# Side-chain recognition between a helical minibinder and TsaE

The starting design is an 87-residue minibinder whose three helices lie against the tRNA threonylcarbamoyladenosine biosynthesis protein TsaE. All structures and binding changes described here are computed predictions, not measurements.

Target sequence: MEITYTIDQVDKVAKEILSNATSKTLFLYGNMGVGKTTLIKSLSKCIGSSDEVSSPTFSIVNEYETGTRTIFHFDLYRINDLEEAHNFGIEDYLYSNEWIIVEWPELIEPIAPKRFDRIDIELNEDNSRTLRLNFKPNLTEKRAKLNT

Starting design: NDDDNTPEGKALKKQYRRYIRAFLKKFLLLMKEAGFSPDEIEDYRAYYEDVLRNGNAAELREGLRQLAELIYQVREIIRKQKKAANQ

Modelled complex:
């Protein structure tokens, strides 16, 4: 999926993303100022949350409630090493089967679930944005499992 | 593969090994807390030690991903045990 839009169209774009996404794990890529947090506000609303959405750049994660599920919103811009993410237990979020929306996800790609949706956003010269939604298909059926 | 033996590939493998050691240490401690037998814990330890010794960059990355998922799974077991004990 690819769409070019102006920032005032972001609610429509959020609906298109949710209609085409193959998972509840969304990794957002794009330079600062491209409108990632503005899109996440629209995504959160479309999923069903009325909670206030802001960038969790300093808090690392924000939680938004939908009544049935939680949205975990990460901003990893200030994280410098995967061990930092490990130390706050990011694995428990990534594998929780909740909505996971991550800004600046590059650092955690090695531990990401095999099924997630990649969202790339570019700011164009005319101030429109071009968004590409791609999914990471599950290419192996093998999973780590504990016998319990 | 030849990309694994470039300076960049060697640095990447070193980084993945460092992360695997940290994740593995945590995972094995959690297995003990969850009440897994010493034999089961040793089986997992030996597997990931082999990945550390013999893995190429792709195998190291996959081992790291597996350990992240395993840590989640064992923490879920511990959470369920604590919930049952509090009821």
């Amino acid at each position: 999926m690819e769409i070019t839009y102006t920032i005032d169209q972001v609610d429509k774009v959020a609906k298109e993303i949710l209609s085409n996404a193959t998972s509840k794990t969304l990794f957002l890529y794009g330079n600062m100022g491209v409108g990632k947090t503005t899109l996440i506000k629209s995504l959160s609303k479309c999923i069903g949350s009325s909670d206030e959405v802001s960038s969790p750049t300093f808090s690392i994660v924000n939680e938004y409630e939908t009544g049935t599920r939680t949205i975990f919103h990460f901003d990893l811009y200030r994280i410098n090493d995967l061990e930092e993410a490990h130390n706050f237990g990011i694995e428990d979020y990534l594998y929780s089967n909740e909505w996971i929306i991550v800004e600046w996800p590059e650092l955690i790609e090695p531990i990401a679930p095999k099924r997630f949706d990649r969202i790339d956003i570019e700011l164009n010269e005319d101030n429109s944005r071009t968004l590409r939604l791609n999914f990471k298909p599950n290419l192996t059926e093998k999973r780590a499992k504990l016998n319990t | 593969n030849d990309d694994d033996n470039t300076p960049e590939g060697k640095a990447l493998k070193k980084q993945y090994r460092r992360y695997i050691r940290a994740f593995l240490k945590k995972f094995l401690l959690l297995m003990k807390e969850a009440g897994f037998s010493p034999d089961e814990i040793e089986d997992y330890r030996a597997y990931y030690e082999d990945v550390l010794r013999n893995g190429n960059a792709a195998e190291l990355r996959e081992g790291l991903r597996q350990l992240a998922e395993l840590i989640y799974q064992v923490r879920e077991i511990i959470r369920k045990q604590k919930k049952a004990a509090n009821q």

The binder's first helix runs past target residues Asp81, Leu82, Glu83 and His86. Its third helix crosses the target's Pro110, Ile111 and Tyr95 and reaches the acidic pair Glu91 and Asp92. The second helix and the loop before it help to surround the target's Leu146. Each design below modifies the running best, which is initially this starting design.

## 1. A68E

Judged against the running best, A68E confers greatly diminished predicted binding. The binder's Ala68, in the third helix, rests its methyl group on target Ile111. With glutamate there, the complex cannot be modelled reliably. A longer, charged side chain probably has neither room nor a polar partner on this hydrophobic surface, and alanine stays.

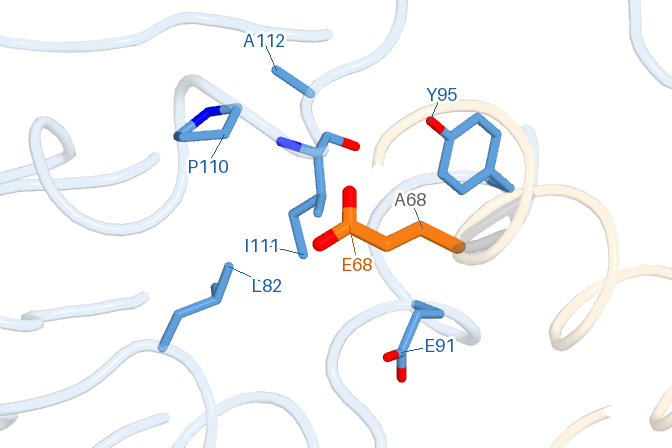
A68E is laid onto the earlier pose, with the old side chain gray, the new one orange and target residues, including Leu82, Glu91 and Ile111, blue. The close-ups each come from a single predicted structure, whose polar contacts are dashed; the text counts only contacts that most of the models share.

## 2. Y19F

Consider Y19F, which is predicted to worsen binding. The binder's Tyr19, in the first helix, lies against target Asp81 and Leu82 and hydrogen-bonds to Asp81. Phenylalanine keeps the packing and also touches target Glu83, while binder Leu64 gains contact with Leu82. These additions apparently do not repay the lost hydrogen bond, so tyrosine is retained.

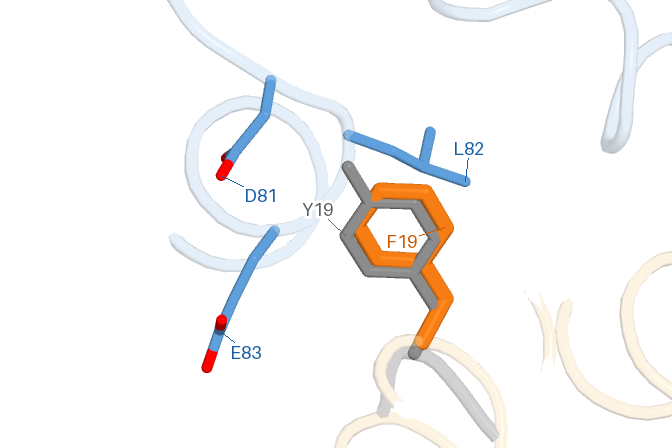
Y19F is shown beside target Asp81, Leu82 and Glu83.

## 3. R65Y

As a variant of the running best, R65Y is expected to be a weaker binder. Arg65, in the binder's third helix, lies along target Ile111 and Lys114. Tyrosine would remove a positive charge from beside that lysine, yet it yields no dependable pose. The flexible arginine may fit here better than a rigid ring, and it is kept.

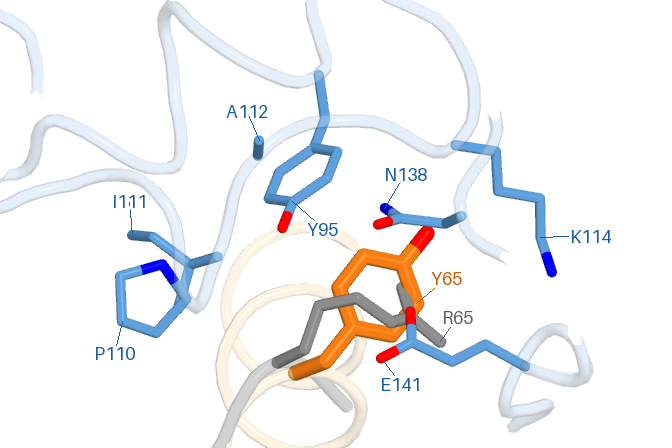
R65Y is shown among target residues including Tyr95, Ile111 and Lys114.

## 4. K26T

Next to the running best, the K26T variant is predicted to bind better. Lys26 of the binder's first helix leans on target His86. Threonine preserves that contact and adds a hydrogen bond to the histidine, while binder Ile71 comes to touch target Glu91. A short hydroxyl-bearing side chain plausibly partners the histidine better than a long cation does. K26T is carried forward.

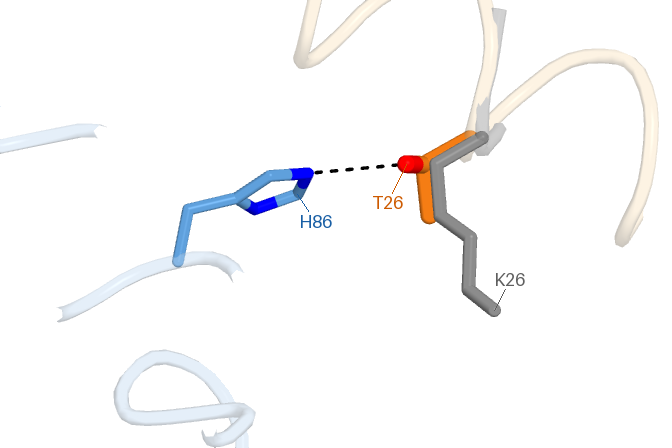
K26T is shown with target His86.

## 5. R18G

We turn to R18G, which hurts computed binding. Arg18, in the binder's first helix, forms salt bridges with target Asp81 and Glu83. Glycine makes no lasting contact, and the binder shifts on the target. The lost charge pairing is the likely cause, although glycine can also loosen a helix. Arginine remains.

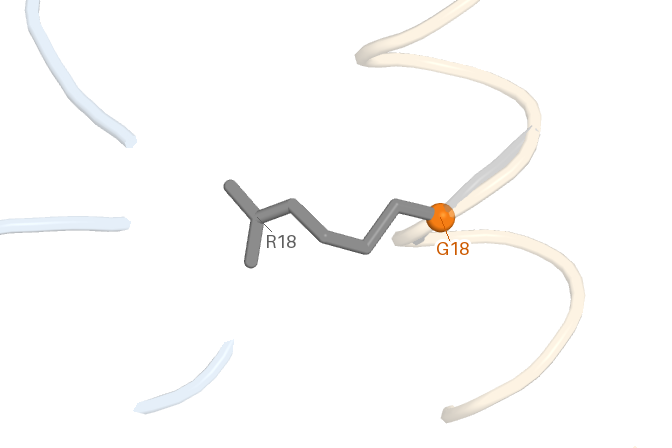
R18G is shown with the old binder laid onto the new pose and no target residue near enough to draw.

## 6. Y19M

Swapped into the running best, Y19M severely impairs predicted binding. In the current model the binder's Tyr19 covers target Asp81 and Leu82, whereas methionine meets Leu82 and Glu83. Binder Arg18 also loses its salt bridge to Asp81, and binder Ile71 leaves target Glu91. Taken with the milder loss from phenylalanine, this suggests that both ring and hydroxyl help to organize the site. The substitution is discarded.

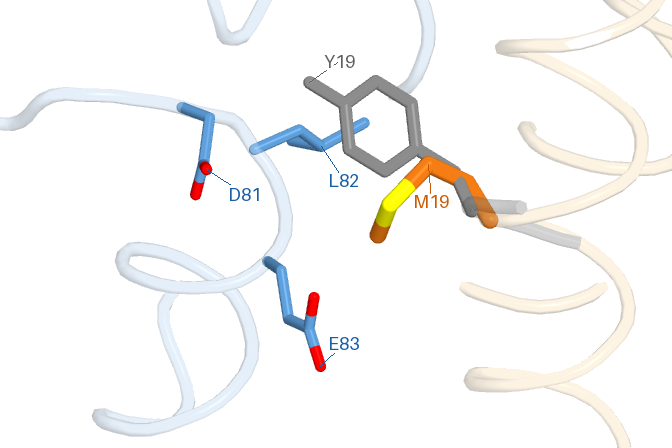
Y19M is shown against target Asp81, Leu82 and Glu83.

## 7. A22I

Judged against the running best, A22I confers improved binding in the model. Position 22 of the binder's first helix touches target Glu83 both before and after the change. No new partner accounts for the gain, but isoleucine may cover more of the glutamate's nonpolar stem. A22I joins K26T in the running best.

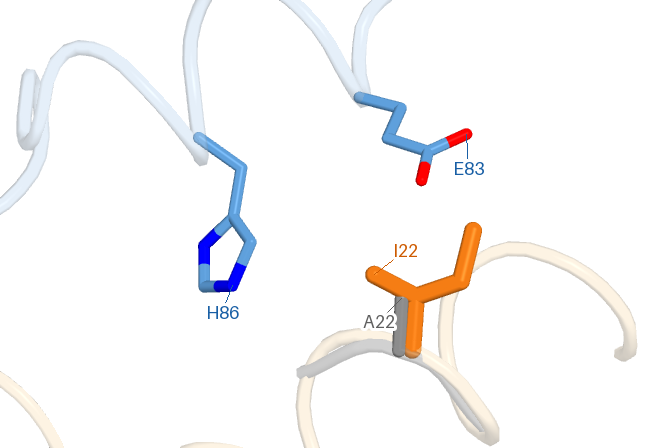
A22I is shown near target Glu83 and His86.

## 8. E62I

Consider E62I, which worsens modelled binding. Glu62, in the binder's third helix, sits against the like-charged target Glu141. Isoleucine removes that apparent repulsion but does not engage the target, although binder Arg61 gains a hydrogen bond to the backbone of target Glu109. These changes do not readily explain the loss. The glutamate pairs with target Lys114 in the starting model, so its charge may still be useful, and it is retained.

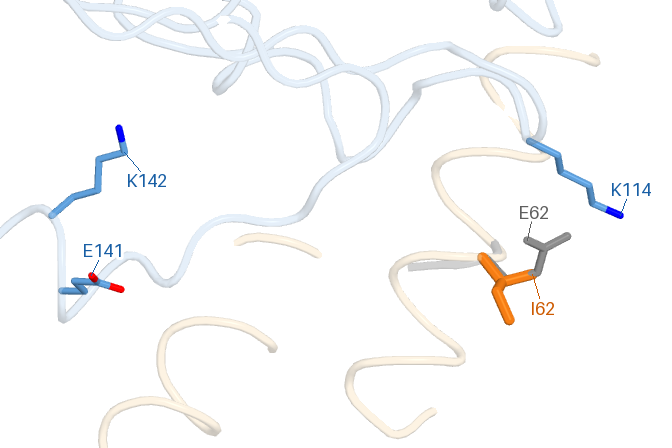
E62I is shown with target Lys114, Glu141 and Lys142.

## 9. E40K and E76Q

As a variant of the running best, the design with E40K and E76Q is a stronger predicted binder. Neither Glu40, in the binder's second helix, nor Glu76, in its third, has a persistent target contact. Afterwards Lys40 only grazes target Asn147, and Gln76 stays clear. Shedding negative charge might suit the acidic parts of the target, but the contacts offer little explanation, and neither substitution can be credited alone. Both are carried forward.

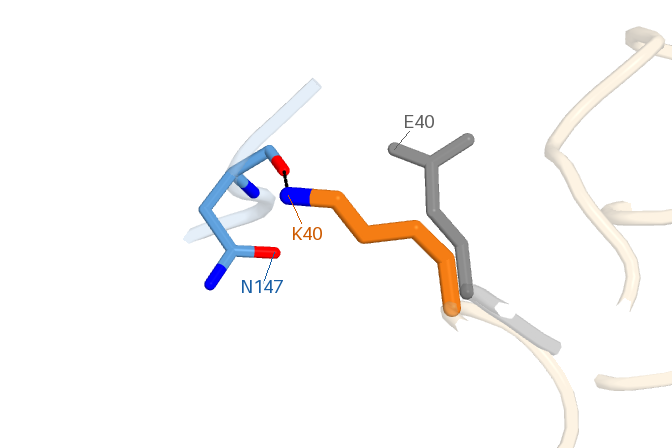
E40K is shown beside target Asn147.

## 10. Y19F and Q66P

Next to the running best, the variant with Y19F and Q66P is computed to bind worse. Binder position 19 again loses its hydrogen bond to target Asp81. In the third helix, Gln66 rests on target Ala144, which proline scarcely reaches. New contacts from binder Ile22 to target His86 and from binder Arg65 to target Ala112 do not compensate. Y19F is unfavorable alone, and proline may also disturb the helix, though its share is unknown. Neither is kept.

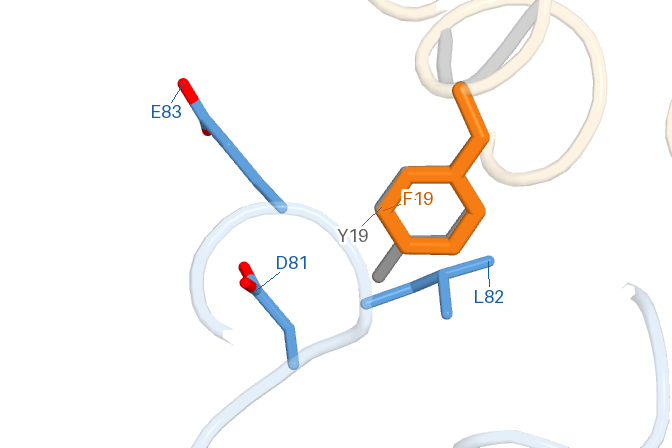
The Y19F substitution of this pair is shown with target Asp81, Leu82 and Glu83.

## 11. L64Q

We turn to L64Q, which greatly hurts predicted binding. Leu64, in the binder's third helix, lies on target Ile111, as does the glutamine that replaces it. The losses appear in the first helix, where Tyr19 parts from target Asp81 and Phe23 from target Glu91. A polar amide in this hydrophobic setting may unsettle how the two helices sit together on the target. Leucine stays.

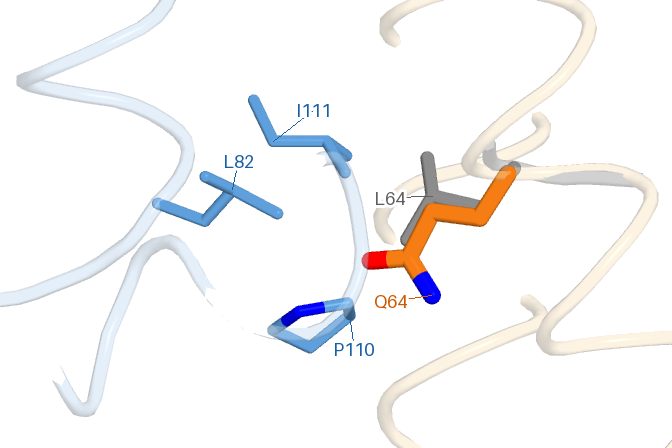
L64Q is shown with target Leu82, Pro110 and Ile111.

## 12. N1L and D2P

Swapped into the running best, N1L and D2P do not appreciably alter predicted binding. Both positions lie in the binder's N-terminal loop, and neither the old nor the new residues hold a contact with the target. The pair is not adopted.

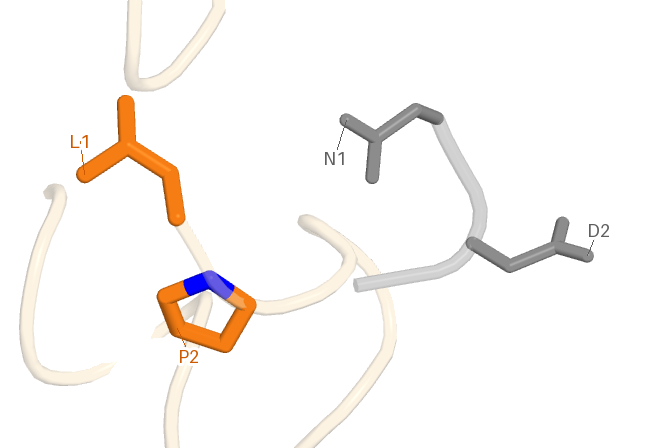
N1L and D2P are shown with the old binder laid onto the new pose and no target residue within drawing range.

## 13. V51I

Judged against the running best, V51I confers essentially no change in computed binding. Val51 belongs to the binder's second helix and does not engage the target, nor does isoleucine. The extra carbon seems to be accommodated without consequence for the interface, and valine remains.

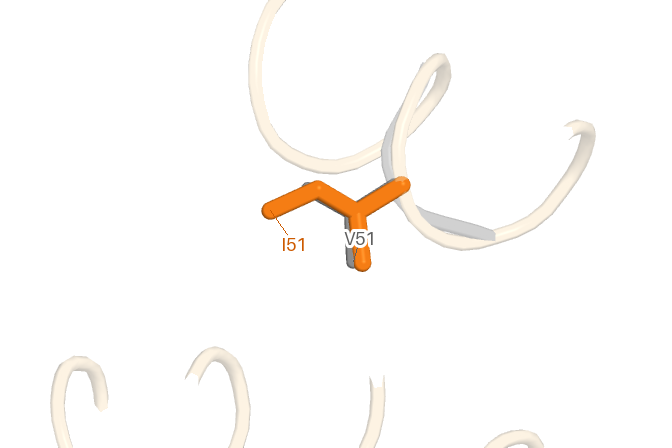
V51I is shown with the old binder laid onto the new pose, too far from any target residue for one to be drawn.

## 14. I22N and L64F

Consider I22N with L64F, a pair that sharply worsens predicted binding. In the running best, binder Ile22 meets target Glu83 and binder Leu64 meets target Ile111. The variant cannot be placed on the target with confidence. Asparagine may give up nonpolar packing and phenylalanine may crowd its site, but the two effects cannot be separated. Both are discarded.

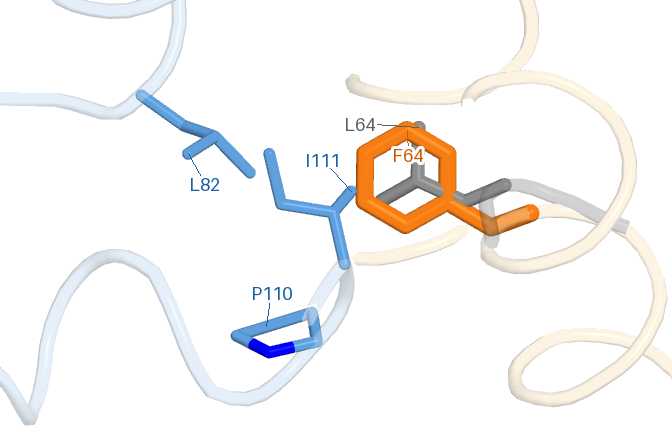
L64F is shown near target Leu82, Pro110 and Ile111.

## 15. T6S

As a variant of the running best, T6S is expected to be about equally effective. Thr6 lies in the binder's N-terminal loop without a regular target partner, and serine finds none either. The running best is unchanged.

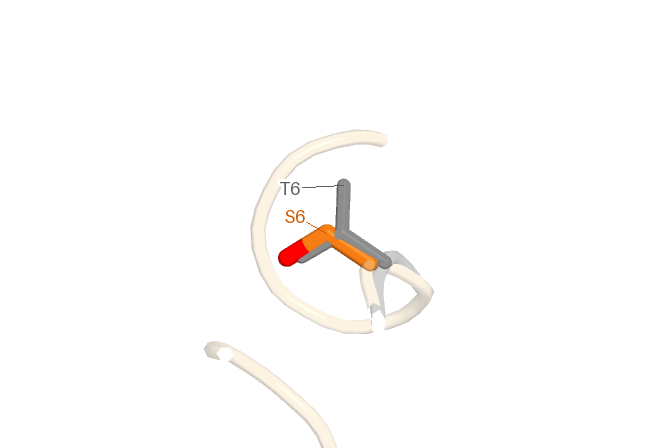
T6S is shown with no target residue close enough to draw.

## 16. L64T

Next to the running best, the L64T variant is predicted to bind far worse. Where binder Leu64 rests on target Ile111, the shorter threonine only brushes it. Binder Tyr19 also loses its hydrogen bond and packing with target Asp81, as it does with L64Q. The recurrence suggests that leucine's shape and hydrophobicity help to keep the first helix seated. Leucine is retained.

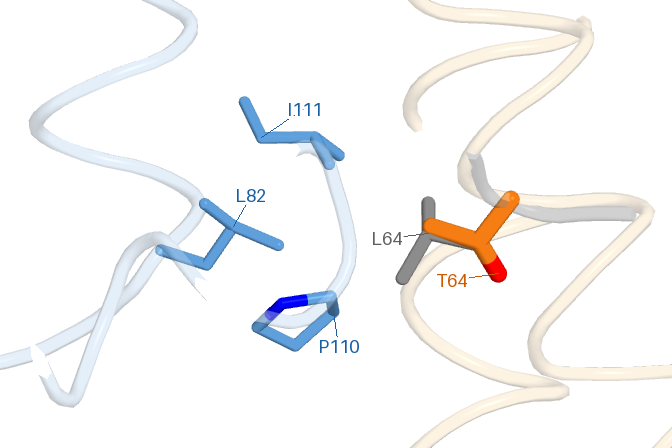
L64T is shown beside target Leu82, Pro110 and Ile111.

## What the target asks of a binder

The overall best is design 9, which carries K26T, A22I, E40K and E76Q. It is predicted to bind far better than the starting design, and its interface is modelled with confidence.

Final design: NDDDNTPEGKALKKQYRRYIRIFLKTFLLLMKEAGFSPDKIEDYRAYYEDVLRNGNAAELREGLRQLAELIYQVRQIIRKQKKAANQ

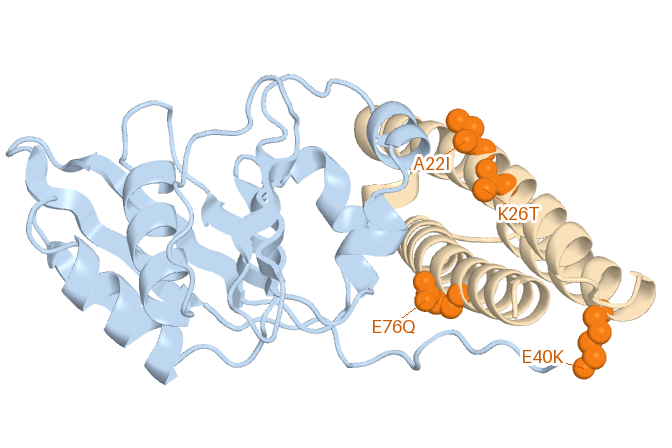
The final complex is shown with the target pale blue, the binder pale orange and the side chains that differ from the start as orange spheres.

Along the binder's first helix, the predictions favor arginine at 18 to pair with target Asp81 and Glu83, and tyrosine at 19 to offer Asp81 both a ring and a hydroxyl. They prefer isoleucine to alanine at 22, over target Glu83, and a hydrogen-bonding threonine to lysine at 26, beside target His86.

Around target Ile111, they favor leucine at binder position 64, a small alanine at 68 and arginine at 65, with glutamate nearby at 62. Lys40 and Gln76 are favored as a pair at the binder's periphery. The final model also has binder Arg75 and Arg79 pairing with the target's Glu91–Asp92 patch, Phe23 spanning target Leu82 and Ile111, and Phe27, Phe36, Tyr44 and Leu70 surrounding target Leu146, although no substitution tests these positions.

The predictions disfavor polar or charged replacements at binder positions 64 and 68, and any tested change that weakens the contacts with target Asp81. They also caution against replacing a residue merely because a like charge is nearby, as at 62 and 65. The substitutions tried in the N-terminal loop and at 51 offer no predicted advantage.